Scientist: A tyrosine sits on a strand at the centre of this site, flanked by a glycine and an isoleucine. The target is an FHA domain protein from Butyrivibrio crossotus, and the binder is an antibody Fv.

Target: MDSESLNKRGYIEGIRGVYAGYIIELEQGEQLIIGSSGSEANLVIRSDNVSSMHCVITCNGIVGSYIVTDFSKEGTYLSDGTRLSYGNPAIVPANTIVYIGDIENAFKVR

Starting design: VH: EVKLDETGGGLVQPGRPMKLSCVASGFTFSEYIMNWVRQSPEKGLEWVAQIKNKGAGYETYYSDSVKGRFTISRDDSKSSVYLQMNNLRVEDMGIYYCTGFRARLYYWGQGTSVTVSS VL: DVVMTQTPLSLPVSLGDQASISCRSSQSLLEYNPVNFFRWYLQKPGQSPKVLIYKVSKRESGVPDRFSGSGSGTDFTLKISRVEAEDLGVYFCSQDLPLSFTFGGGTKLEIK

The predicted pose of the binder on its target:
């Protein structure tokens, strides 16, 4: 087993909002749960346009993509204009911007 | 090799200004969020100010203890971050570190000493 | 602000002893376990702090495996399985929530 096959990490960059400029590192199996309530989310955005549990992001580092699942009332949107279907995991390629509720909260999956 | 080199500290009387500088090398400075953190025997380590990276629009944030008196700024072309400290107080004295981070990469300078004494 | 309380303030040890340092936050940090906001630092005399542990339990590059971090919620622990002379100094816990950046008061690990 070489060291490169063990380097399956995701990187999620804050583009706009309170996490702007931050890079969040995810290992395989870790879930980034974005939402407005600290009891339901592990990345908290306190905004009226963000559901208490808004969406879940996991990485697929081997193939350079991410899985994003929306659980929101306000919507989770991709930079290509797509609004994600509630509860349905979506494969999201690297360099896509994911909007959480509106354009004021944005993350790039790297 | 990564380096953060703080300068500008020294002895200053209460009420007077002082400007600290920090020059960085060994990493892509414009991608890093930069901070000033100070250390004193009474208060330990205390965050002072932050300036966001280029991608985040260079927004600035301050601790309540320095808000209105201190100004953080940066010049990416010189790989430098600055702290303008006005109306210094005795409680501002300590060792001032510039720090930078990006993901898990966290860098600290060696610090510059600020003594506030009449 | 989130207050970080470390115990003990001073920890005298003999070389080879196990050491345990506690950090308690005034608010739950549970939402940050997969996010890299909780760290342990070591500051040796005359030096700036250096990161030992990030994300509660992940060792920084070059940190020996005798260091381990654990905890969740409000209670966090750093353990050193066998203290060596290079481990002496002051240990700090920290959290840097986007709205708040706070440090523990420090724990001095010293030879008794």
């Amino acid at each position: 087993m070489d060291s490169e096959s063990l380097n399956k990490r995701g990187y999620i960059e804050g583009i706009r909002g309170v996490y702007a400029g931050y890079i969040i590192e995810l290992e395989q199996g870790e879930q980034l749960i974005i939402g407005s309530s600290g009891s339901e989310a592990n990345l908290v955005i306190r905004s009226d346009n963000v559901s208490s549990m808004h969406c879940v992001i996991t990485c697929n580092g081997i193939v350079g993509s991410y899985i994003v699942t929306d659980f929101s009332k306000e919507g989770t949107y991709l930079s290509d204009g797509t609004r994600l279907s509630y509860g349905n995991p979506a494969i999201v390629p690297a360099n896509t911007i994911v909007y959480i509720g509106d354009i004021e909260n944005a993350f790039k999956v790297r | 090799e990564v380096k953060l080199d703080e300068t500008g500290g020294g002895l200053v009387q209460p009420g007077r200004p002082m400007k600290l500088s920090c020059v960085a090398s060994g990493f892509t400075f414009s991608e890093y969020i930069m901070n000033w953190v100070r250390q004193s025997p009474e208060k330990g380590l205390e965050w002072v100010a932050q300036i966001k990276n280029k991608g985040a629009g260079y927004e600035t944030y301050y601790s309540d203890s320095v808000k209105g008196r201190f100004t953080i700024s940066r010049d990416d072309s010189k790989s430098s971050v600055y702290l303008q400290m006005n109306n210094l107080r005795v409680e501002d004295m300590g060792i001032y570190y510039c720090t930078g981070f990006r993901a898990r990469l966290y860098y600290w300078g060696q610090g510059t000493s600020v003594t506030v004494s009449s | 602000d989130v207050v970080m309380t470390q115990t003990p303030l001073s920890l005298p040890v003999s070389l080879g002893d196990q050491a345990s340092i506690s950090c308690r936050s005034s608010q739950s940090l549970l939402e940050y376990n997969p996010v890299n906001f909780f760290r342990w630092y070591l500051q040796k005399p005359g030096q700036s702090p250096k990161v030992l542990i990030y994300k509660v339990s992940k060792r920084e590059s070059g940190v020996p495996d005798r260091f381990s971090g654990s905890g969740s919620g409000t209670d966090f622990t750093l353990k050193i399985s066998r203290v060596e002379a290079e481990d002496l100094g002051v240990y700090f816990c920290s959290q840097d929530l986007p709205l708040s950046f706070t440090f523990g008061g420090g724990t001095k690990l010293e030879i008794k």

Colleague: That is target Tyr22, numbering each chain sequentially rather than by an antibody scheme. All structures and binding effects here are computed, not measured.

Scientist: The first step is light-chain L30E+V35E, in CDR-L1. Leu30 has no steady contact, and Val35 rests on target Ile24. What happens?

Colleague: The modelled interaction gets much stronger, and this becomes the working design. The pose shifts: light-chain Leu29 and Asn33 hydrogen-bond to the backbone of target Gly38, and Asn33 also to that of Ala41. Neither glutamate makes firm contact, so the gain probably comes from reseating the loop.

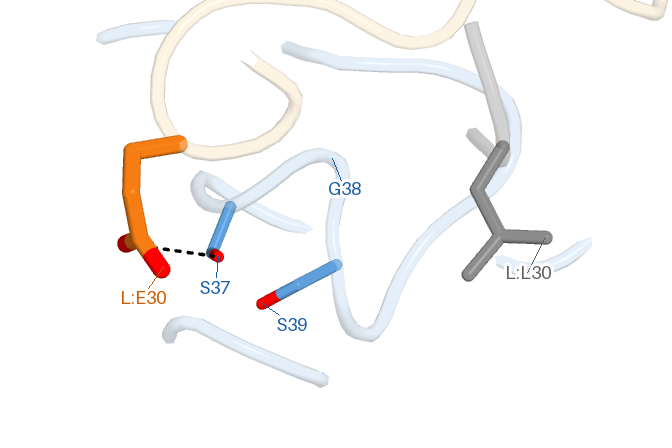
Light-chain L30E near target Ser37, Gly38 and Ser39, with the old side chain gray, the new one orange and target residues blue. Throughout, dashed lines are the polar contacts of just the one model drawn; a bond that most other predictions lack is treated as absent in the text.

Scientist: And heavy-chain R104H, in CDR-H3? Arg104 forms a salt bridge with target Glu25 and lies near target Arg9.

Colleague: The modelled interface improves, so the change stays. His104 only grazes both residues here. Relieving repulsion from Arg9 may outweigh losing the salt bridge.

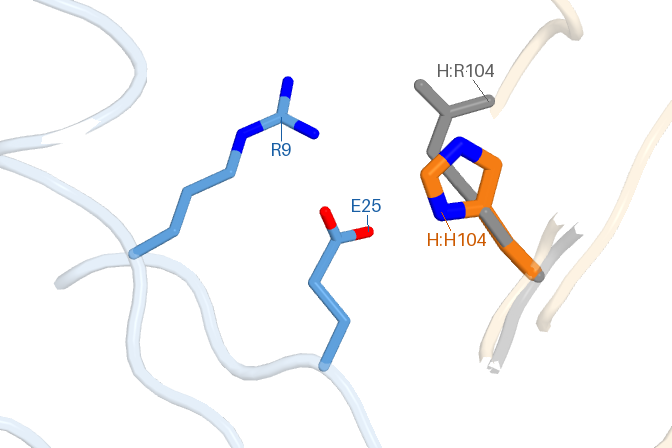
Heavy-chain R104H beside target Arg9 and Glu25.

Scientist: Next is heavy-chain K52R with light-chain L99E. Lys52, in CDR-H2, hydrogen-bonds to the backbone of target Ala20, while Leu99, in CDR-L3, touches nothing consistently.

Colleague: Together they strengthen the modelled interaction, and both are carried forward. Arg52 bonds to the backbone of target Val18 and Ala20 and lies against Tyr22, as suits a broad group with several donors. Glu99 has no steady partner, making arginine the likelier cause, though it isn't tested alone.

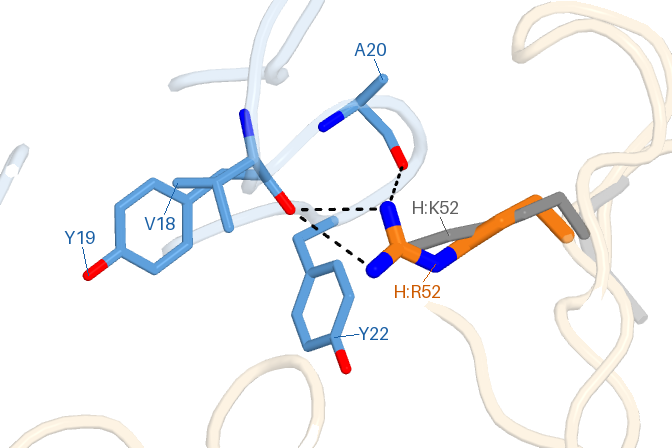
Heavy-chain K52R with target Val18, Tyr19, Ala20 and Tyr22.

Scientist: What about light-chain E31S+N36S? Glu31 leans on target Arg46, and Asn36 contacts target Ile24 and bonds to the backbone of Asn42.

Colleague: The modelled interaction gets weaker, so both are dropped. Ser36 keeps the backbone bond but loses Ile24, and Ser31 hardly reaches Arg46. The shorter side chains probably leave gaps.

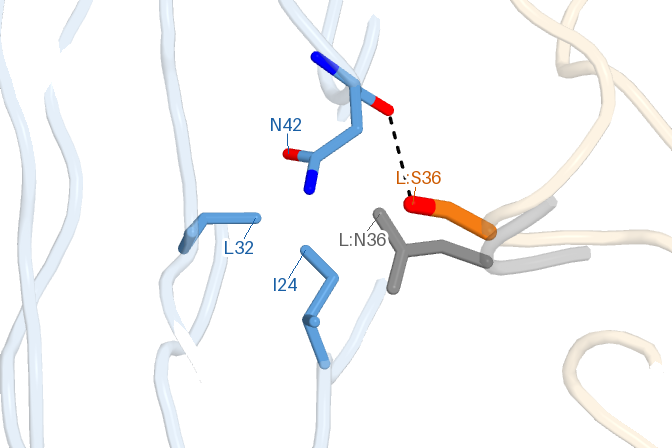
Light-chain N36S near target Ile24, Leu32 and Asn42.

Scientist: Then light-chain L29W+F37Y? Leu29 meets target Gly38 through packing and a backbone bond. Phe37 nestles among target Tyr19, Tyr22, Ile24 and Leu43.

Colleague: The modelled interface deteriorates, and the pair is set aside. Trp29 loses Gly38, and Tyr37 loses Leu43. Either bulk beside the loop or a hydroxyl in a hydrophobic pocket could be responsible.

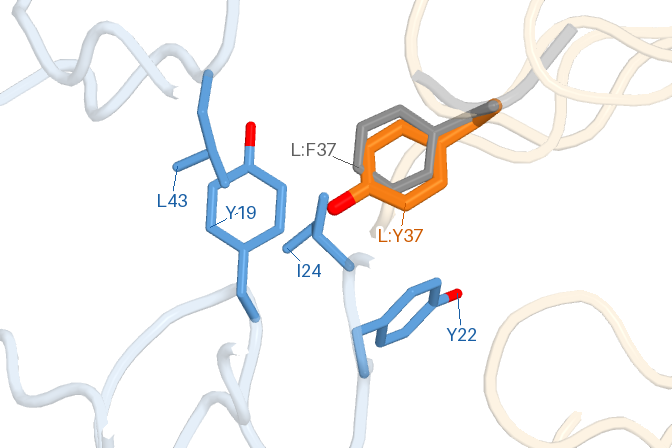
Light-chain F37Y among target Tyr19, Tyr22, Ile24 and Leu43.

Scientist: Heavy-chain Arg102 lies on target Ile23, near the like charge of target Arg110. How does R102T fare?

Colleague: The modelled interaction is about the same, so arginine stays. Thr102 only brushes Ile23; lost packing may cancel the relief from repulsion.

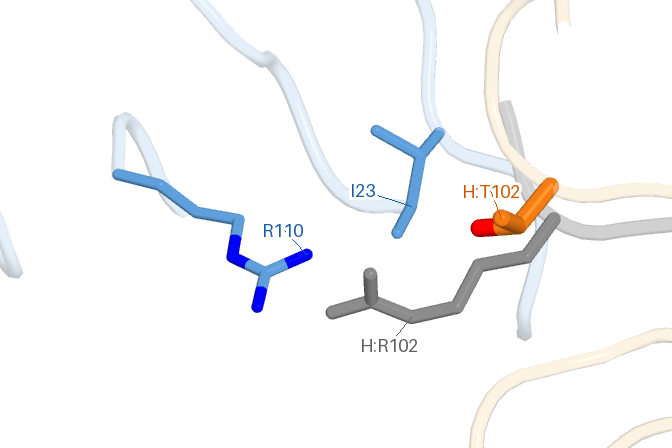
Heavy-chain R102T near target Ile23 and Arg110.

Scientist: Its neighbour Phe101 rests against target Tyr22. What does heavy-chain F101W do?

Colleague: It leaves the modelled interface level and isn't adopted. Tryptophan also rests on Tyr22, so the larger ring apparently fits without adding much.

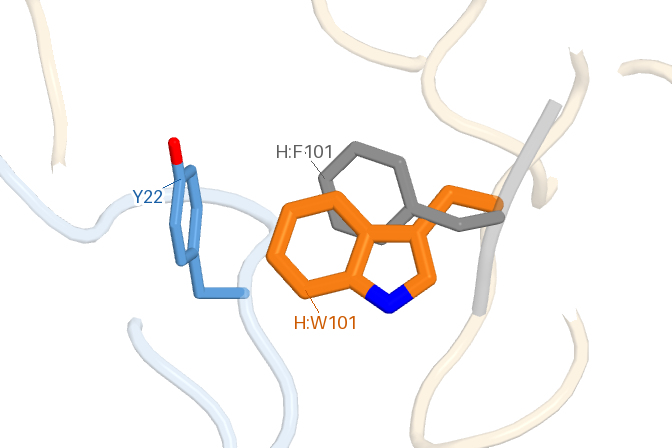
Heavy-chain F101W against target Tyr22.

Scientist: And heavy-chain I33S, in CDR-H1? Ile33 covers target Gly21 and Tyr22.

Colleague: The modelled interaction gets far weaker, so isoleucine remains. No reliable pose emerges, leaving no new contacts to read. Glycine exposes a flat stretch of strand, which a small polar serine presumably cannot cover.

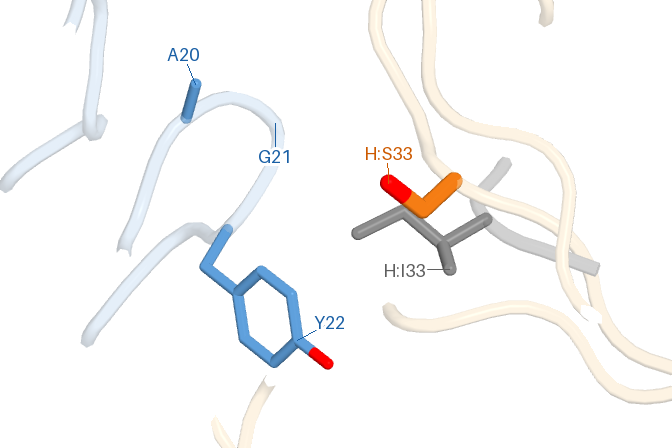
Heavy-chain I33S by target Ala20, Gly21 and Tyr22.

Scientist: Now heavy-chain H104F with light-chain D96T. In the working design, His104 hydrogen-bonds to target Glu25, and Asp96, in CDR-L3, to target Tyr22.

Colleague: The modelled interface deteriorates sharply, and neither is kept. Phe104 merely rests against Glu25, and Thr96 scarcely meets Tyr22. Light-chain Leu29 also loses its backbone bond, and Phe37 its contact with target Ile24. The missing polar partners probably matter, but their shares can't be separated.

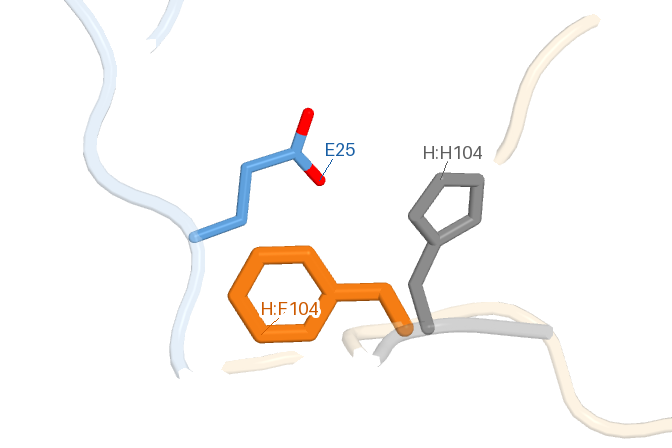
Heavy-chain H104F beside target Glu25.

Scientist: Light-chain Glu30 only skims the target's loop from Ser36 to Ser39, and Val44. What follows from E30G?

Colleague: The modelled interaction holds steady, and glutamate stays. Glycine makes similarly faint contacts, suggesting that this acidic side chain contributes little directly.

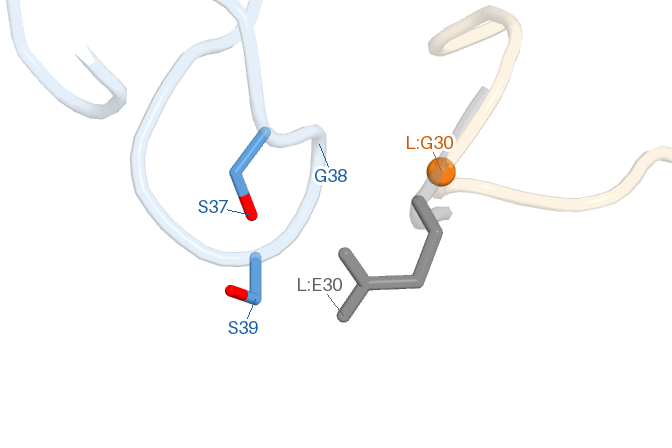
Light-chain E30G near target Ser37, Gly38 and Ser39.

Scientist: What of heavy-chain A103S with light-chain L29A? Ala103 touches target Ile23, and Leu29 has its hold on target Gly38.

Colleague: There is no clear difference in the modelled interface, so neither is taken up. Ser103 still touches Ile23. Ala29 bonds to target Ser39 and light-chain Glu30 takes over Gly38, both backbone to backbone. That pairing apparently doesn't need leucine.

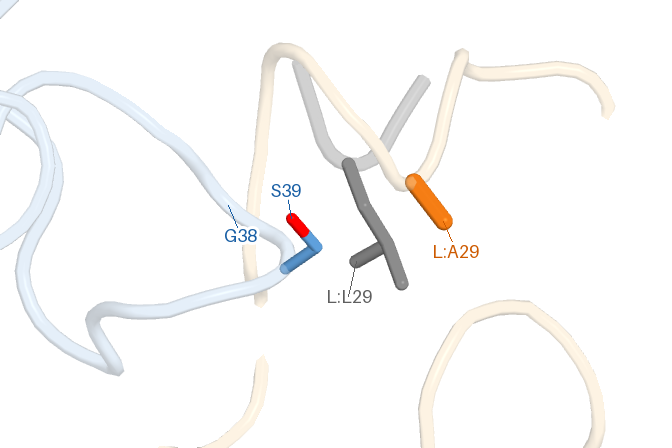
Light-chain L29A beside target Gly38 and Ser39.

Scientist: Next comes heavy-chain I33L with light-chain P98R. Ile33 sits over target Gly21 and Tyr22, and Pro98 against target Val18, Tyr19 and Tyr22.

Colleague: The modelled interaction is essentially unchanged, as is the working design. Leu33 covers the same residues, consistent with a need for hydrophobic bulk. Arg98 hydrogen-bonds to target Tyr19, Tyr22 and the backbone of Val44, but the contacts don't explain why no gain follows.

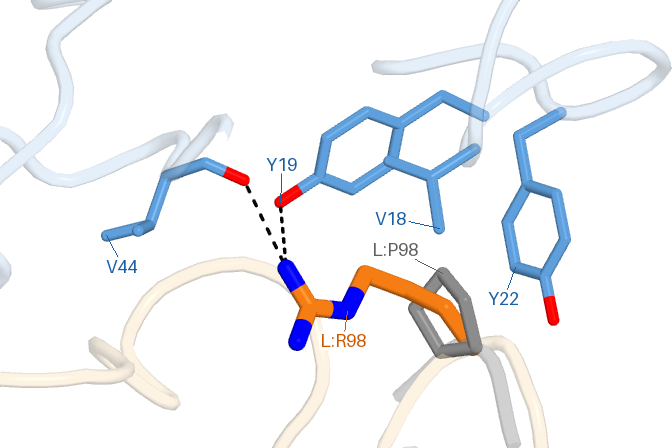
Light-chain P98R with target Val18, Tyr19, Tyr22 and Val44.

Scientist: And light-chain N36Q+D96V? Asn36 engages target Ile24 and the backbone of Asn42, while Asp96 bonds to target Tyr22.

Colleague: The modelled interaction gets much weaker, and both are discarded. Gln36 makes only glancing contacts, and Val96 touches Tyr22 but cannot accept its hydrogen bond. Both steps replacing Asp96 fare very poorly, which suggests that bond matters, though each includes another change.

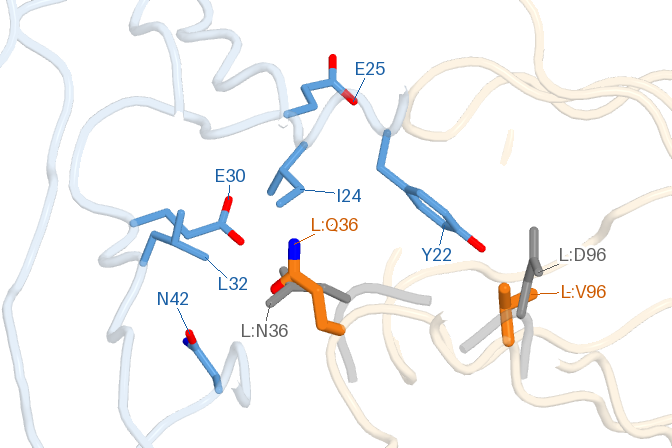
Light-chain N36Q+D96V with target Tyr22, Ile24, Glu25, Glu30, Leu32 and Asn42.

Scientist: Light-chain Tyr54, in the framework, hydrogen-bonds to target Glu25. What about Y54F?

Colleague: The modelled interface is much as before, and tyrosine is retained. Phe54 has no steady contact, so that bond seems dispensable, perhaps because heavy-chain His104 also serves Glu25.

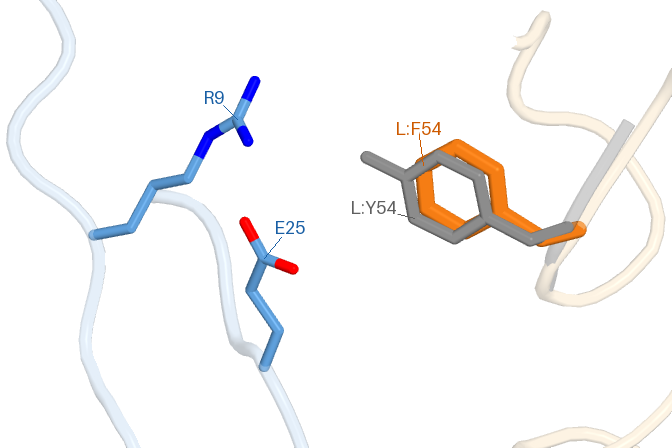
Light-chain Y54F near target Arg9 and Glu25.

Scientist: Heavy-chain Ala56, in CDR-H2, touches target Ala20. What does A56S do?

Colleague: It makes no real difference to the modelled interaction, so alanine stays. Serine keeps the contact, and its hydroxyl seems to add nothing.

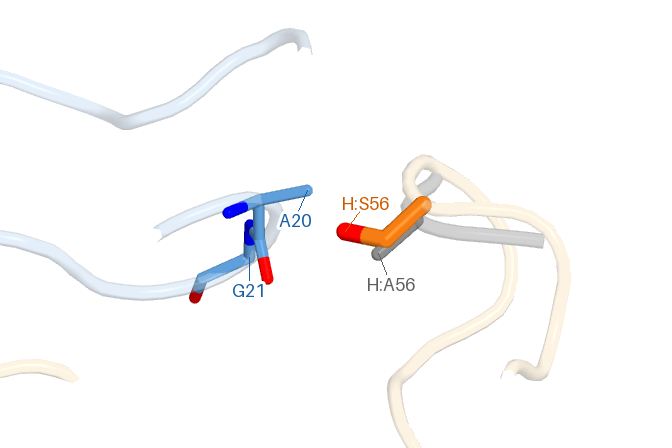
Heavy-chain A56S beside target Ala20 and Gly21.

Scientist: Which design is best overall?

Colleague: The one with heavy-chain K52R+R104H and light-chain L30E+V35E+L99E. Its modelled interaction is far stronger than at the start, and its interface is confidently predicted.

Final design: VH: EVKLDETGGGLVQPGRPMKLSCVASGFTFSEYIMNWVRQSPEKGLEWVAQIRNKGAGYETYYSDSVKGRFTISRDDSKSSVYLQMNNLRVEDMGIYYCTGFRAHLYYWGQGTSVTVSS VL: DVVMTQTPLSLPVSLGDQASISCRSSQSLEEYNPENFFRWYLQKPGQSPKVLIYKVSKRESGVPDRFSGSGSGTDFTLKISRVEAEDLGVYFCSQDLPESFTFGGGTKLEIK

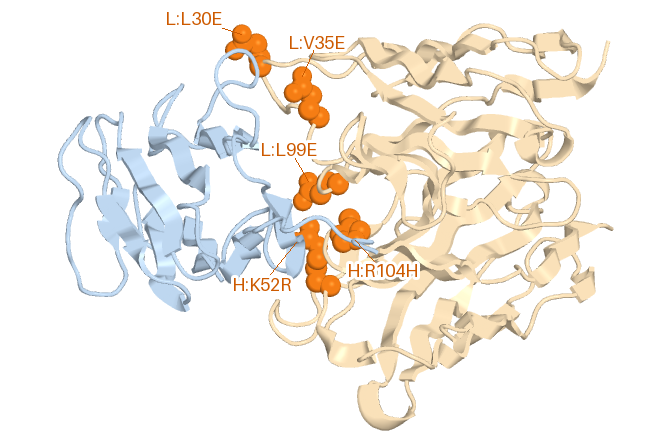
The whole final complex, with the target pale blue, the binder pale orange and side chains that differ from the start as orange spheres.

Scientist: So what does this target want from a binder?

Colleague: The predictions favor enclosing target Tyr22, with a bulky aliphatic residue at heavy-chain 33, an aromatic at heavy-chain 101 and, probably, phenylalanine at light-chain 37 and aspartate at light-chain 96. They also favor backbone hydrogen bonds: heavy-chain Arg52 to target Val18 and Ala20, and light-chain Leu29, Asn33 and Asn36 to the target's loop from Gly38 to Asn42. Near target Arg9 and Glu25, histidine suits heavy-chain 104 better than arginine.

Above all, they argue against a small polar residue at heavy-chain 33. Less certainly, since these changes come in pairs, they discourage replacing light-chain Asp96, shortening or lengthening light-chain Asn36, and putting tryptophan at light-chain 29 or phenylalanine at heavy-chain 104.